The binder covers a mostly helical surface of a Nocardia pyrophosphatase, where glutamates lie among nonpolar side chains and a nearby loop carries arginines. All structures and binding predictions here come from computation, not measurement.

Target: MGWAALTAELDAVSQRYAQHHGIQRTPEWFAMKIAEEAGELVQQFLAATGQGRSRGKSPAELSDSVDDEIADVICHALLLAHQRGTDIQTVIDRKWLRRTEPQ

Starting minibinder: SDEDVRRLRELALEFVKSGRIDLGSVSEIYRIAEKLDPEELKKAVDAALDELAKKRPRAAAALRQIVDEKFRQGKFEAESVIIYLNIIMDLIND

Folding the sequences together gives this model.
Amino acid sequence: MGWAALTAELDAVSQRYAQHHGIQRTPEWFAMKIAEEAGELVQQFLAATGQGRSRGKSPAELSDSVDDEIADVICHALLLAHQRGTDIQTVIDRKWLRRTEPQ
Amino acid sequence: SDEDVRRLRELALEFVKSGRIDLGSVSEIYRIAEKLDPEELKKAVDAALDELAKKRPRAAAALRQIVDEKFRQGKFEAESVIIYLNIIMDLIND
Repeated sequence: MGWAALTAELDAVSQRYAQHHGIQRTPEWFAMKIAEEAGELVQQFLAATGQGRSRGKSPAELSDSVDDEIADVICHALLLAHQRGTDIQTVIDRKWLRRTEPQ
Repeated sequence: SDEDVRRLRELALEFVKSGRIDLGSVSEIYRIAEKLDPEELKKAVDAALDELAKKRPRAAAALRQIVDEKFRQGKFEAESVIIYLNIIMDLIND
């Protein structure tokens, strides 16, 4: 599944959740959700590496929590990109992979 | 206690206005926050959101929705306070 197809599915899930809970998905909301999930990722990472509270979670549960937050960060970044009309693969090709015209 | 709630609110406001991550301040916020229930914790974050709203009302409105949803989920804890205060501090002190 390519980025566009995945993001469309994520947007449908996000829209249904927001509608159910009365959330206004403003541009600011999309951006702030990334910040929140990044903070949660750091907290879970610290817990998983013995630098924070485990709060009764097993090592396997702590590891799963980090992966969950990685997914949350990625999904919310894709939602912001979608809201902006960003072709994320093109940006990655240019910015990180240094792929330029005449591709 | 009422004193702990008042102290957390004061620390939260000082933290977001400071523009710097101070490990002593973060540790004190966390120490107090661990003793408080979600409603008491949310009061401190709401006070910081009110400060953000003076400068960036649309950002504050969006973040308030996020904070309110976390609270509704029953997942609002001491770590939540640190997460939201960091975001607010960054936005206030751009």

Each trial makes substitutions in the reference, the best binder so far, and is compared with it.

## Trial 1: Gln65 and Arg72

In binder helix 4, Gln65 hydrogen-bonds to the backbone of target Gln24, and Arg72 grazes target His21. Does the Gln65→Ser/Arg72→Leu variant hold on as well as before?

Prediction: No, it holds less well. Ser65 only brushes target Ile23, and Leu72 has no lasting contact. Serine is probably too short to reach the backbone.

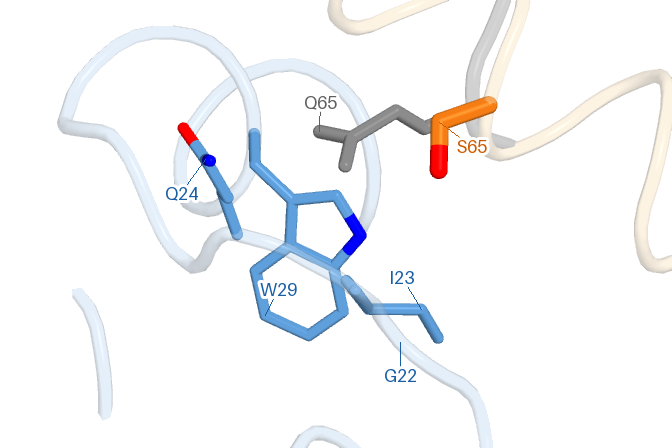
Gln65→Ser near target Ile23 and Gln24, with the old side chain gray, the new one orange and target residues blue. Only one of the repeated predictions is pictured each time, with dashes for its possible hydrogen bonds; the discussion ignores those that don't recur across predictions.

## Trial 2: Glu79 and Ile87

In binder helix 5, Glu79 forms salt bridges with target Arg53 and Arg55, and Ile87 rests on target Ala35. With Glu79→Val/Ile87→Met, does the binder become less sticky?

Prediction: Yes, less sticky. Met87 extends to target Met32 and Glu36, but Val79 keeps only a contact with target Gln43. The lost charge pairing may outweigh the added packing.

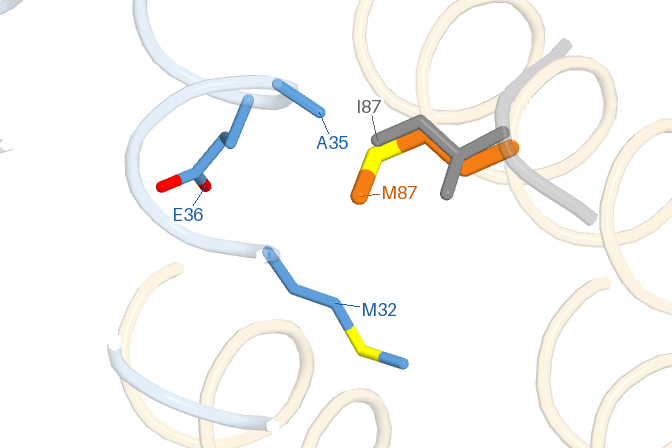
Ile87→Met beside target Met32, Ala35 and Glu36.

## Trial 3: Arg31 and Phe76

Neither Arg31 in binder helix 2 nor Phe76 in a binder loop touches the target consistently. What does Arg31→Asp/Phe76→Met do to affinity?

Prediction: It raises it, and this variant becomes the reference. Neither new residue makes steady contact, though binder Lys70 gains a salt bridge with target Glu36. The contacts offer no clear explanation.

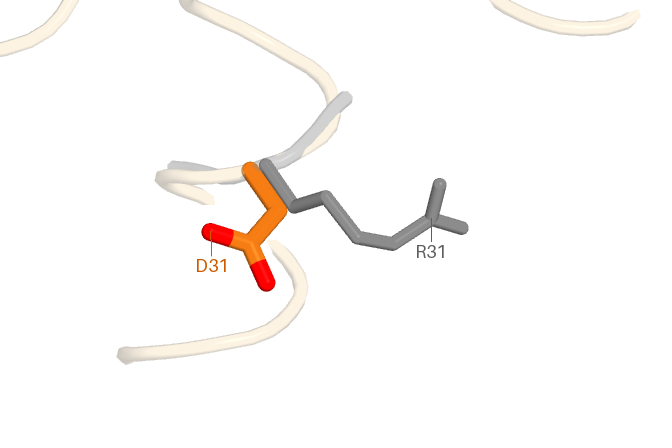
Arg31→Asp, with no target residue close enough to draw.

## Trial 4: Glu34 and Ile83

Binder Glu34, in helix 2, pairs with target Arg53, while Ile83, in helix 5, lies against target Gly39, Glu40 and Gln43. Does Glu34→Asp/Ile83→Val preserve the hold?

Prediction: Yes, and improves it, so both substitutions are kept. Asp34 retains the salt bridge, and Val83 meets target Glu36, Gly39 and Gln43. Shorter side chains of the same chemistry may fit more snugly, though either could be responsible.

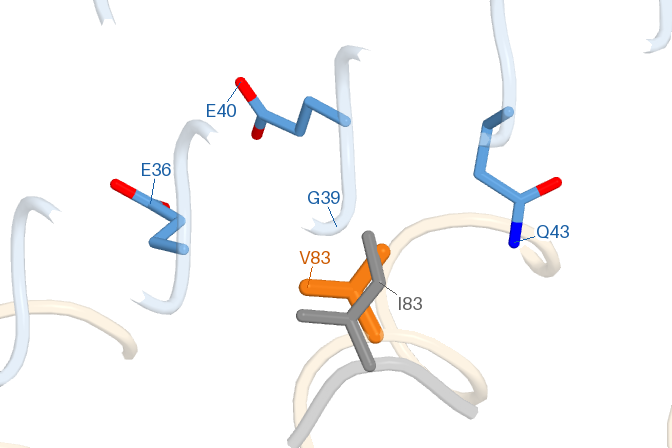
Ile83→Val against target Glu36, Gly39, Glu40 and Gln43.

## Trial 5: Arg58 and Ile66

In binder helix 4, Arg58 forms a salt bridge with target Glu28, and Ile66 nestles among target Trp29, Met32, Lys33 and Glu36. Is the Arg58→Ala/Ile66→Val variant less sticky?

Prediction: Yes, it is. Ala58 hardly reaches Glu28, and Val66 loses Trp29. Both the missing charge and the reduced nonpolar contact could contribute.

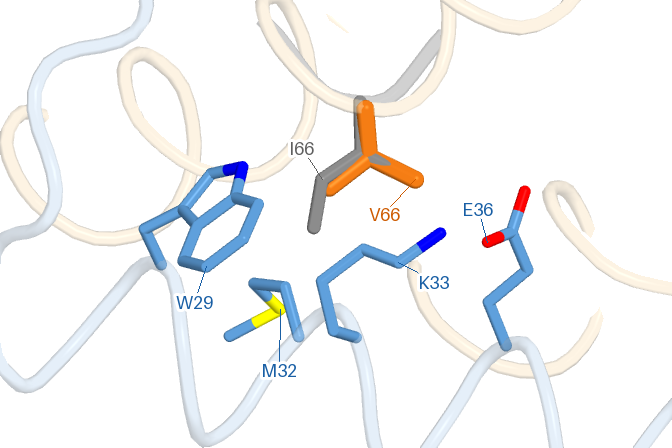
Ile66→Val among target Trp29, Met32, Lys33 and Glu36.

## Trial 6: Asp34 and Glu77

Binder Asp34 pairs with target Arg53, and Glu77, in a binder loop, with target Arg55. How does Asp34→Ala/Glu77→Ala affect affinity?

Prediction: It lowers it sharply. Neither alanine keeps a contact, and binder Glu79 also lets go of Arg53. Binder Asp31 picks up that arginine, but apparently cannot replace the lost acids.

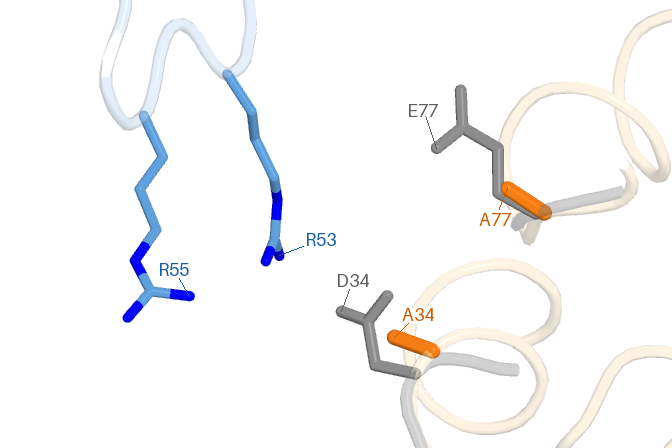
Asp34→Ala/Glu77→Ala near target Arg53 and Arg55.

## Trial 7: Arg58 and Ala62

Binder Arg58 pairs with target Glu28, and Ala62, a helical turn away, sits against Glu28 and target Trp29. Does Arg58→Tyr/Ala62→Met hold on as well as the reference?

Prediction: No, far less well. Tyr58 touches Glu28 without a salt bridge, and Met62 lies on target Thr26 and Met32 instead. Methionine may be too large for alanine's place, compounding the loss of charge.

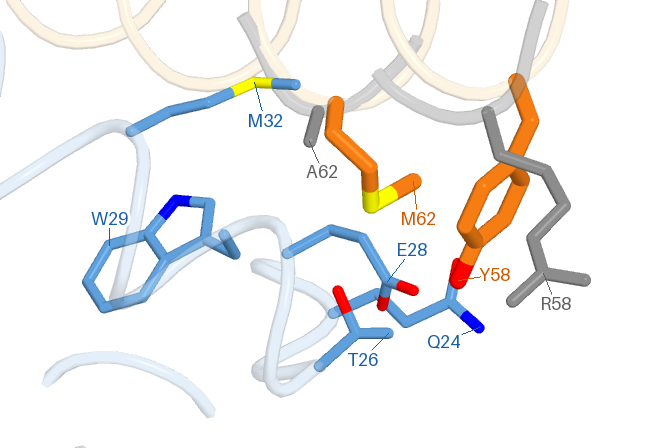
Arg58→Tyr/Ala62→Met near target Thr26, Glu28, Trp29 and Met32.

## Trial 8: Leu23 and Glu69

Binder Leu23, in helix 2, has no steady contact. Glu69, in helix 4, hydrogen-bonds to target Tyr17 and touches target Ile23. Does Leu23→Glu/Glu69→Asp make the binder less sticky?

Prediction: No, stickier, and this becomes the reference. Binder Glu23 makes no lasting contact, Asp69 keeps the same partners, and binder Gln65 gains contact with target Ile23. The shorter acid may let its neighbours settle closer, but its effect is not isolated.

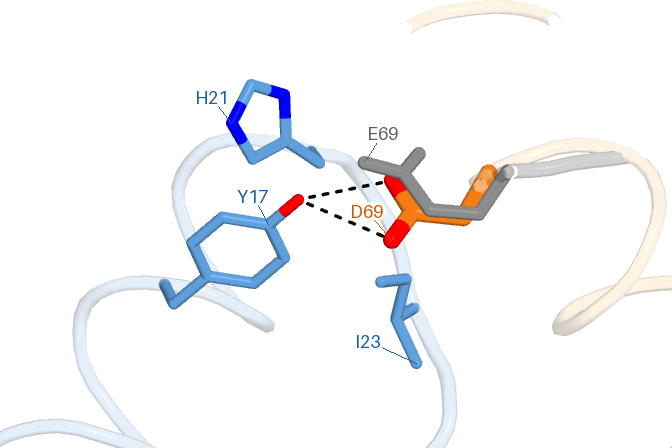
Glu69→Asp beside target Tyr17, His21 and Ile23.

## Trial 9: Ala59 and Ile82

Binder Ala59, in helix 4, skims target Glu28 and Met32, while Ile82, in helix 5, skims target Gln43. What does Ala59→Arg/Ile82→His do to affinity?

Prediction: Nothing meaningful, so the reference stays. Arg59 leans on Met32 and His82 remains marginal, while a few neighbouring contacts come and go. These peripheral positions seem tolerant.

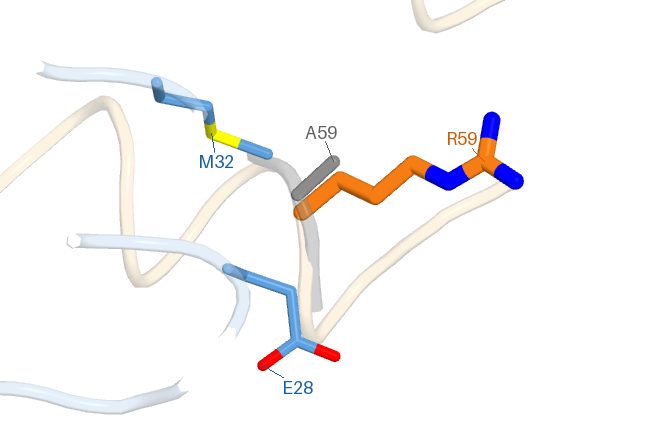
Ala59→Arg near target Glu28 and Met32.

## Trial 10: Arg58 and Val83

Binder Arg58 pairs with target Glu28, and Val83 now covers target Glu36, Gly39, Glu40 and Gln43. Is the hold as good with Arg58→Gln/Val83→Ala?

Prediction: No, it weakens. Neutral Gln58 touches Glu28 but cannot form a salt bridge, and Ala83 merely grazes Gln43. Glycine has no side chain, so alanine probably leaves a gap over Gly39.

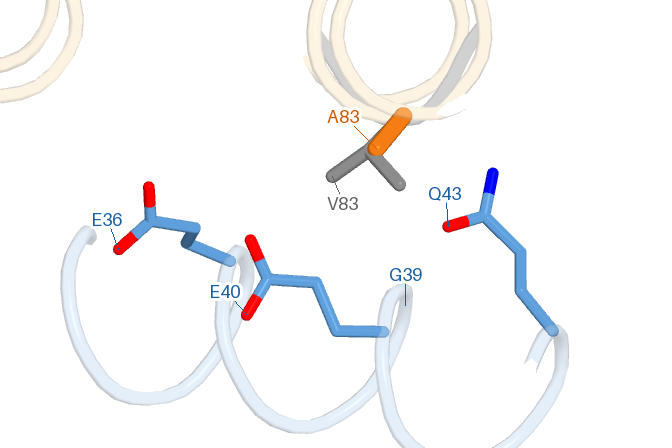
Val83→Ala opposite target Glu36, Gly39, Glu40 and Gln43.

## Trial 11: Glu77 and Ile87

Binder Glu77 pairs with target Arg55, and Ile87 rests on target Ala35. Does Glu77→Arg/Ile87→Val make the binder less sticky?

Prediction: No, about equally sticky, and the reference is unchanged. Val87 still covers Ala35. Arg77 puts a like charge beside Arg55, but binder Asp34 gains a salt bridge there, perhaps compensating. The acid at 77 appears dispensable while other acids remain.

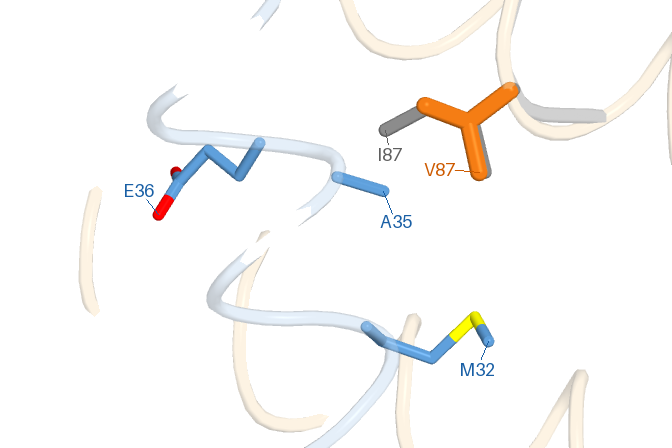
Ile87→Val near target Met32, Ala35 and Glu36.

## Trial 12: Gln65 and Arg72

Binder Gln65 touches target Ile23 and bonds to the backbone of target Gln24. Binder Arg72 now hydrogen-bonds to target Tyr17 and His21. What happens to affinity with Gln65→Glu/Arg72→Lys?

Prediction: It falls. Glu65 keeps the backbone bond but loses Ile23, and Lys72 has no steady partner. Positive charge alone may not replace arginine's longer reach and broad hydrogen-bonding tip.

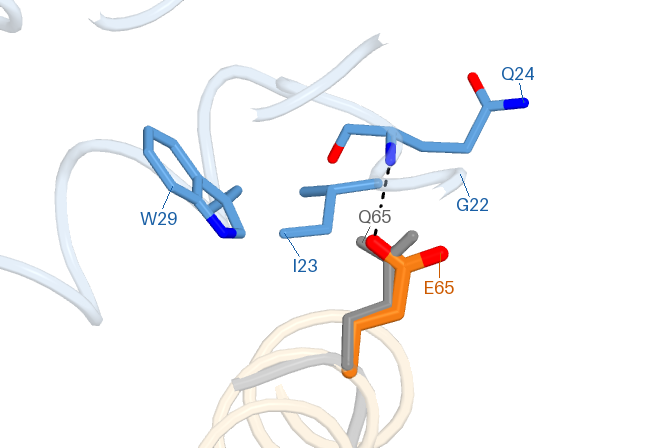
Gln65→Glu near target Gly22, Ile23, Gln24 and Trp29.

## Trial 13: Ala62 and Leu91

Binder Ala62 sits against target Glu28 and Trp29, and Leu91, in helix 5, against target Met32. Does the Ala62→His/Leu91→Phe variant hold on as well as before?

Prediction: No, much less well. Phe91 still meets Met32. His62 hydrogen-bonds to target Thr26 but loses Trp29, and binder Arg58 and Gln65 lose packing. As with methionine, bulk at 62 probably crowds the interface.

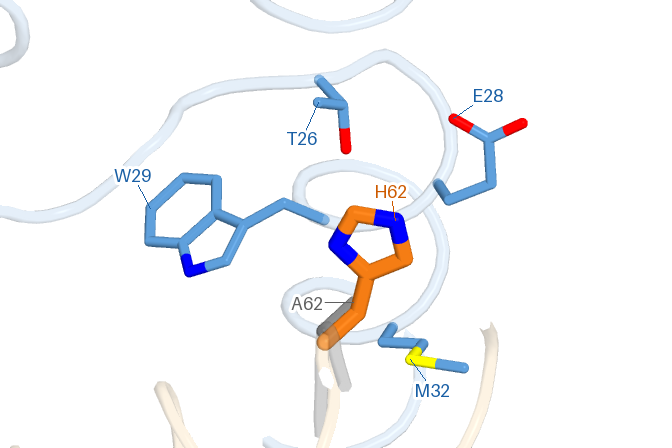
Ala62→His among target Thr26, Glu28, Trp29 and Met32.

## Trial 14: Asp69 and Tyr84

Binder Asp69 hydrogen-bonds to target Tyr17, and Tyr84, in helix 5, to target Glu36. With Asp69→His/Tyr84→Gln, is the binder less sticky?

Prediction: Yes, less sticky. His69 keeps its bond and reaches target His21, but binder Arg72 loses its bonds to Tyr17 and His21. Gln84 scarcely meets Glu36. The ring at 69 may displace Arg72, while glutamine lacks tyrosine's reach.

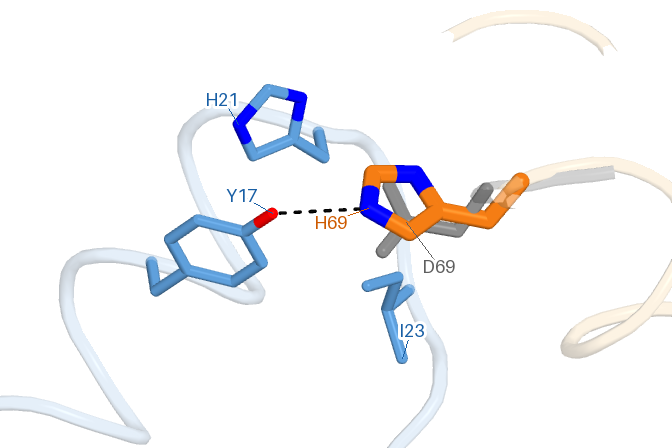
Asp69→His beside target Tyr17, His21 and Ile23.

## Trial 15: Tyr30 and Glu77

Binder Tyr30, in helix 2, hydrogen-bonds to target Gln43 and lies against target Arg53. Binder Glu77 pairs with target Arg55. What does Tyr30→Ile/Glu77→Trp do to affinity?

Prediction: It lowers it. Ile30 loses the bond and only brushes Arg53, and Trp77 touches Arg55 without charge pairing. Since position 77 tolerates arginine in trial 11, losing the tyrosine is the likelier cause.

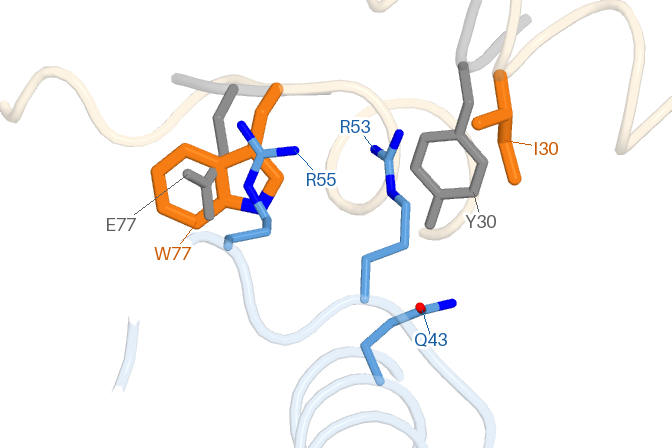
Tyr30→Ile/Glu77→Trp near target Gln43, Arg53 and Arg55.

## Trial 16: Tyr30 and Asp69

Binder Tyr30 and Asp69 hydrogen-bond to target Gln43 and Tyr17, respectively. Does Tyr30→Phe/Asp69→Tyr maintain the hold?

Prediction: No, it loosens. Phe30 stays on target Arg53 but has no hydroxyl for Gln43. Tyr69 touches Tyr17 without bonding, and binder Arg72 trades its former contacts for a bond to the backbone of target His21. Packing seems a poor replacement for these polar contacts.

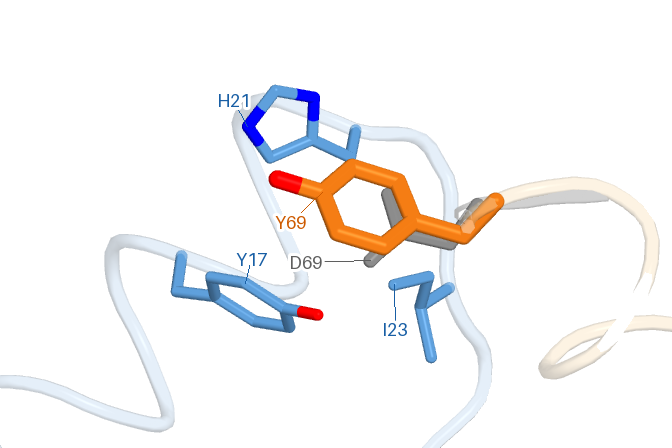
Asp69→Tyr beside target Tyr17, His21 and Ile23.

## Trial 17: Ile66 and Glu79

Binder Ile66 lies among target Trp29, Met32, Lys33 and Glu36, while Glu79 pairs with target Arg53 and Arg55. Does Ile66→Leu/Glu79→Lys reduce stickiness?

Prediction: Yes, it does. Leu66 keeps the same partners, but Lys79 only skims target Gln43 and Gln44. As with valine at 79, the lost salt bridges are the likely cost.

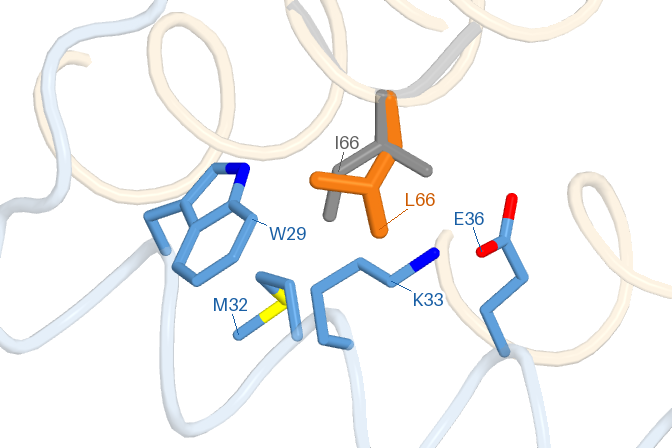
Ile66→Leu among target Trp29, Met32, Lys33 and Glu36.

## Trial 18: Asp34 and Tyr84

Binder Asp34 pairs with target Arg53, and Tyr84 hydrogen-bonds to target Glu36. How does affinity respond to Asp34→Gln/Tyr84→Arg?

Prediction: It drops steeply. Arg84 gains salt bridges with target Glu36 and Glu40, but Gln34 offers Arg53 only hydrogen bonding and packing, and binder Tyr30 loses its contacts. Together with trial 6, this suggests that charge at 34 matters, though arginine may also fit poorly at 84.

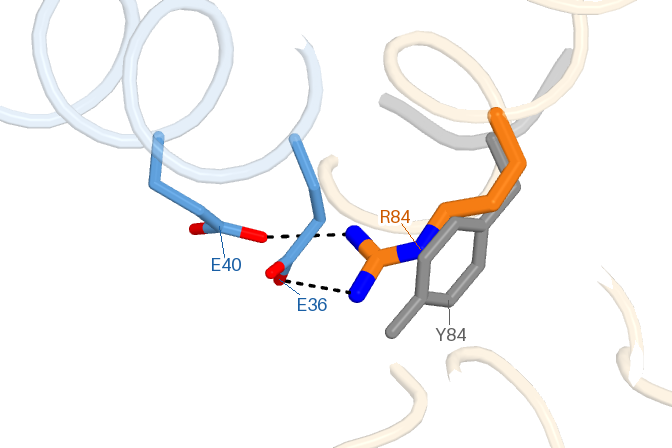
Tyr84→Arg near target Glu36 and Glu40.

## What the target wants

The best design is the reference from trial 8, carrying Leu23→Glu/Arg31→Asp/Glu34→Asp/Glu69→Asp/Phe76→Met/Ile83→Val. It is predicted to bind far better than the start, with a confidently modelled interface.

Final minibinder: SDEDVRRLRELALEFVKSGRIDEGSVSEIYDIADKLDPEELKKAVDAALDELAKKRPRAAAALRQIVDDKFRQGKMEAESVIVYLNIIMDLIND

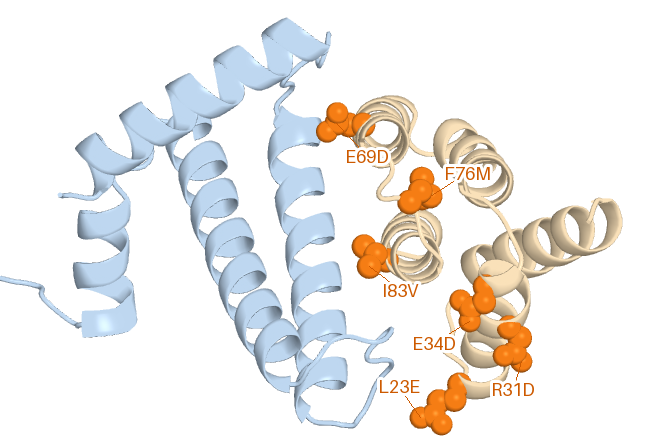
The final complex, with the target pale blue, the binder pale orange and side chains that differ from the start as orange spheres.

Because substitutions come in pairs, each position's role is an inference. The predictions favor acids at binder positions 34 and 79, facing target Arg53 and Arg55, and arginine at 58, facing target Glu28. They also favor a set of hydrogen-bonding residues: binder Tyr30 for target Gln43, Tyr84 for target Glu36, Gln65 for the backbone of target Gln24, and Asp69 with Arg72 for target Tyr17 and His21.

For packing, the predictions favor a small alanine at binder position 62, isoleucine at 66 against target Trp29 and Met32, and valine at 83 over target Gly39. Binder positions 59, 77, 82 and 87 appear to allow some variation. They argue against bulk at 62, rings at 69, trimming 83 to alanine, and removing the charge at 34, 58 or 79, even when the replacement makes contacts of its own.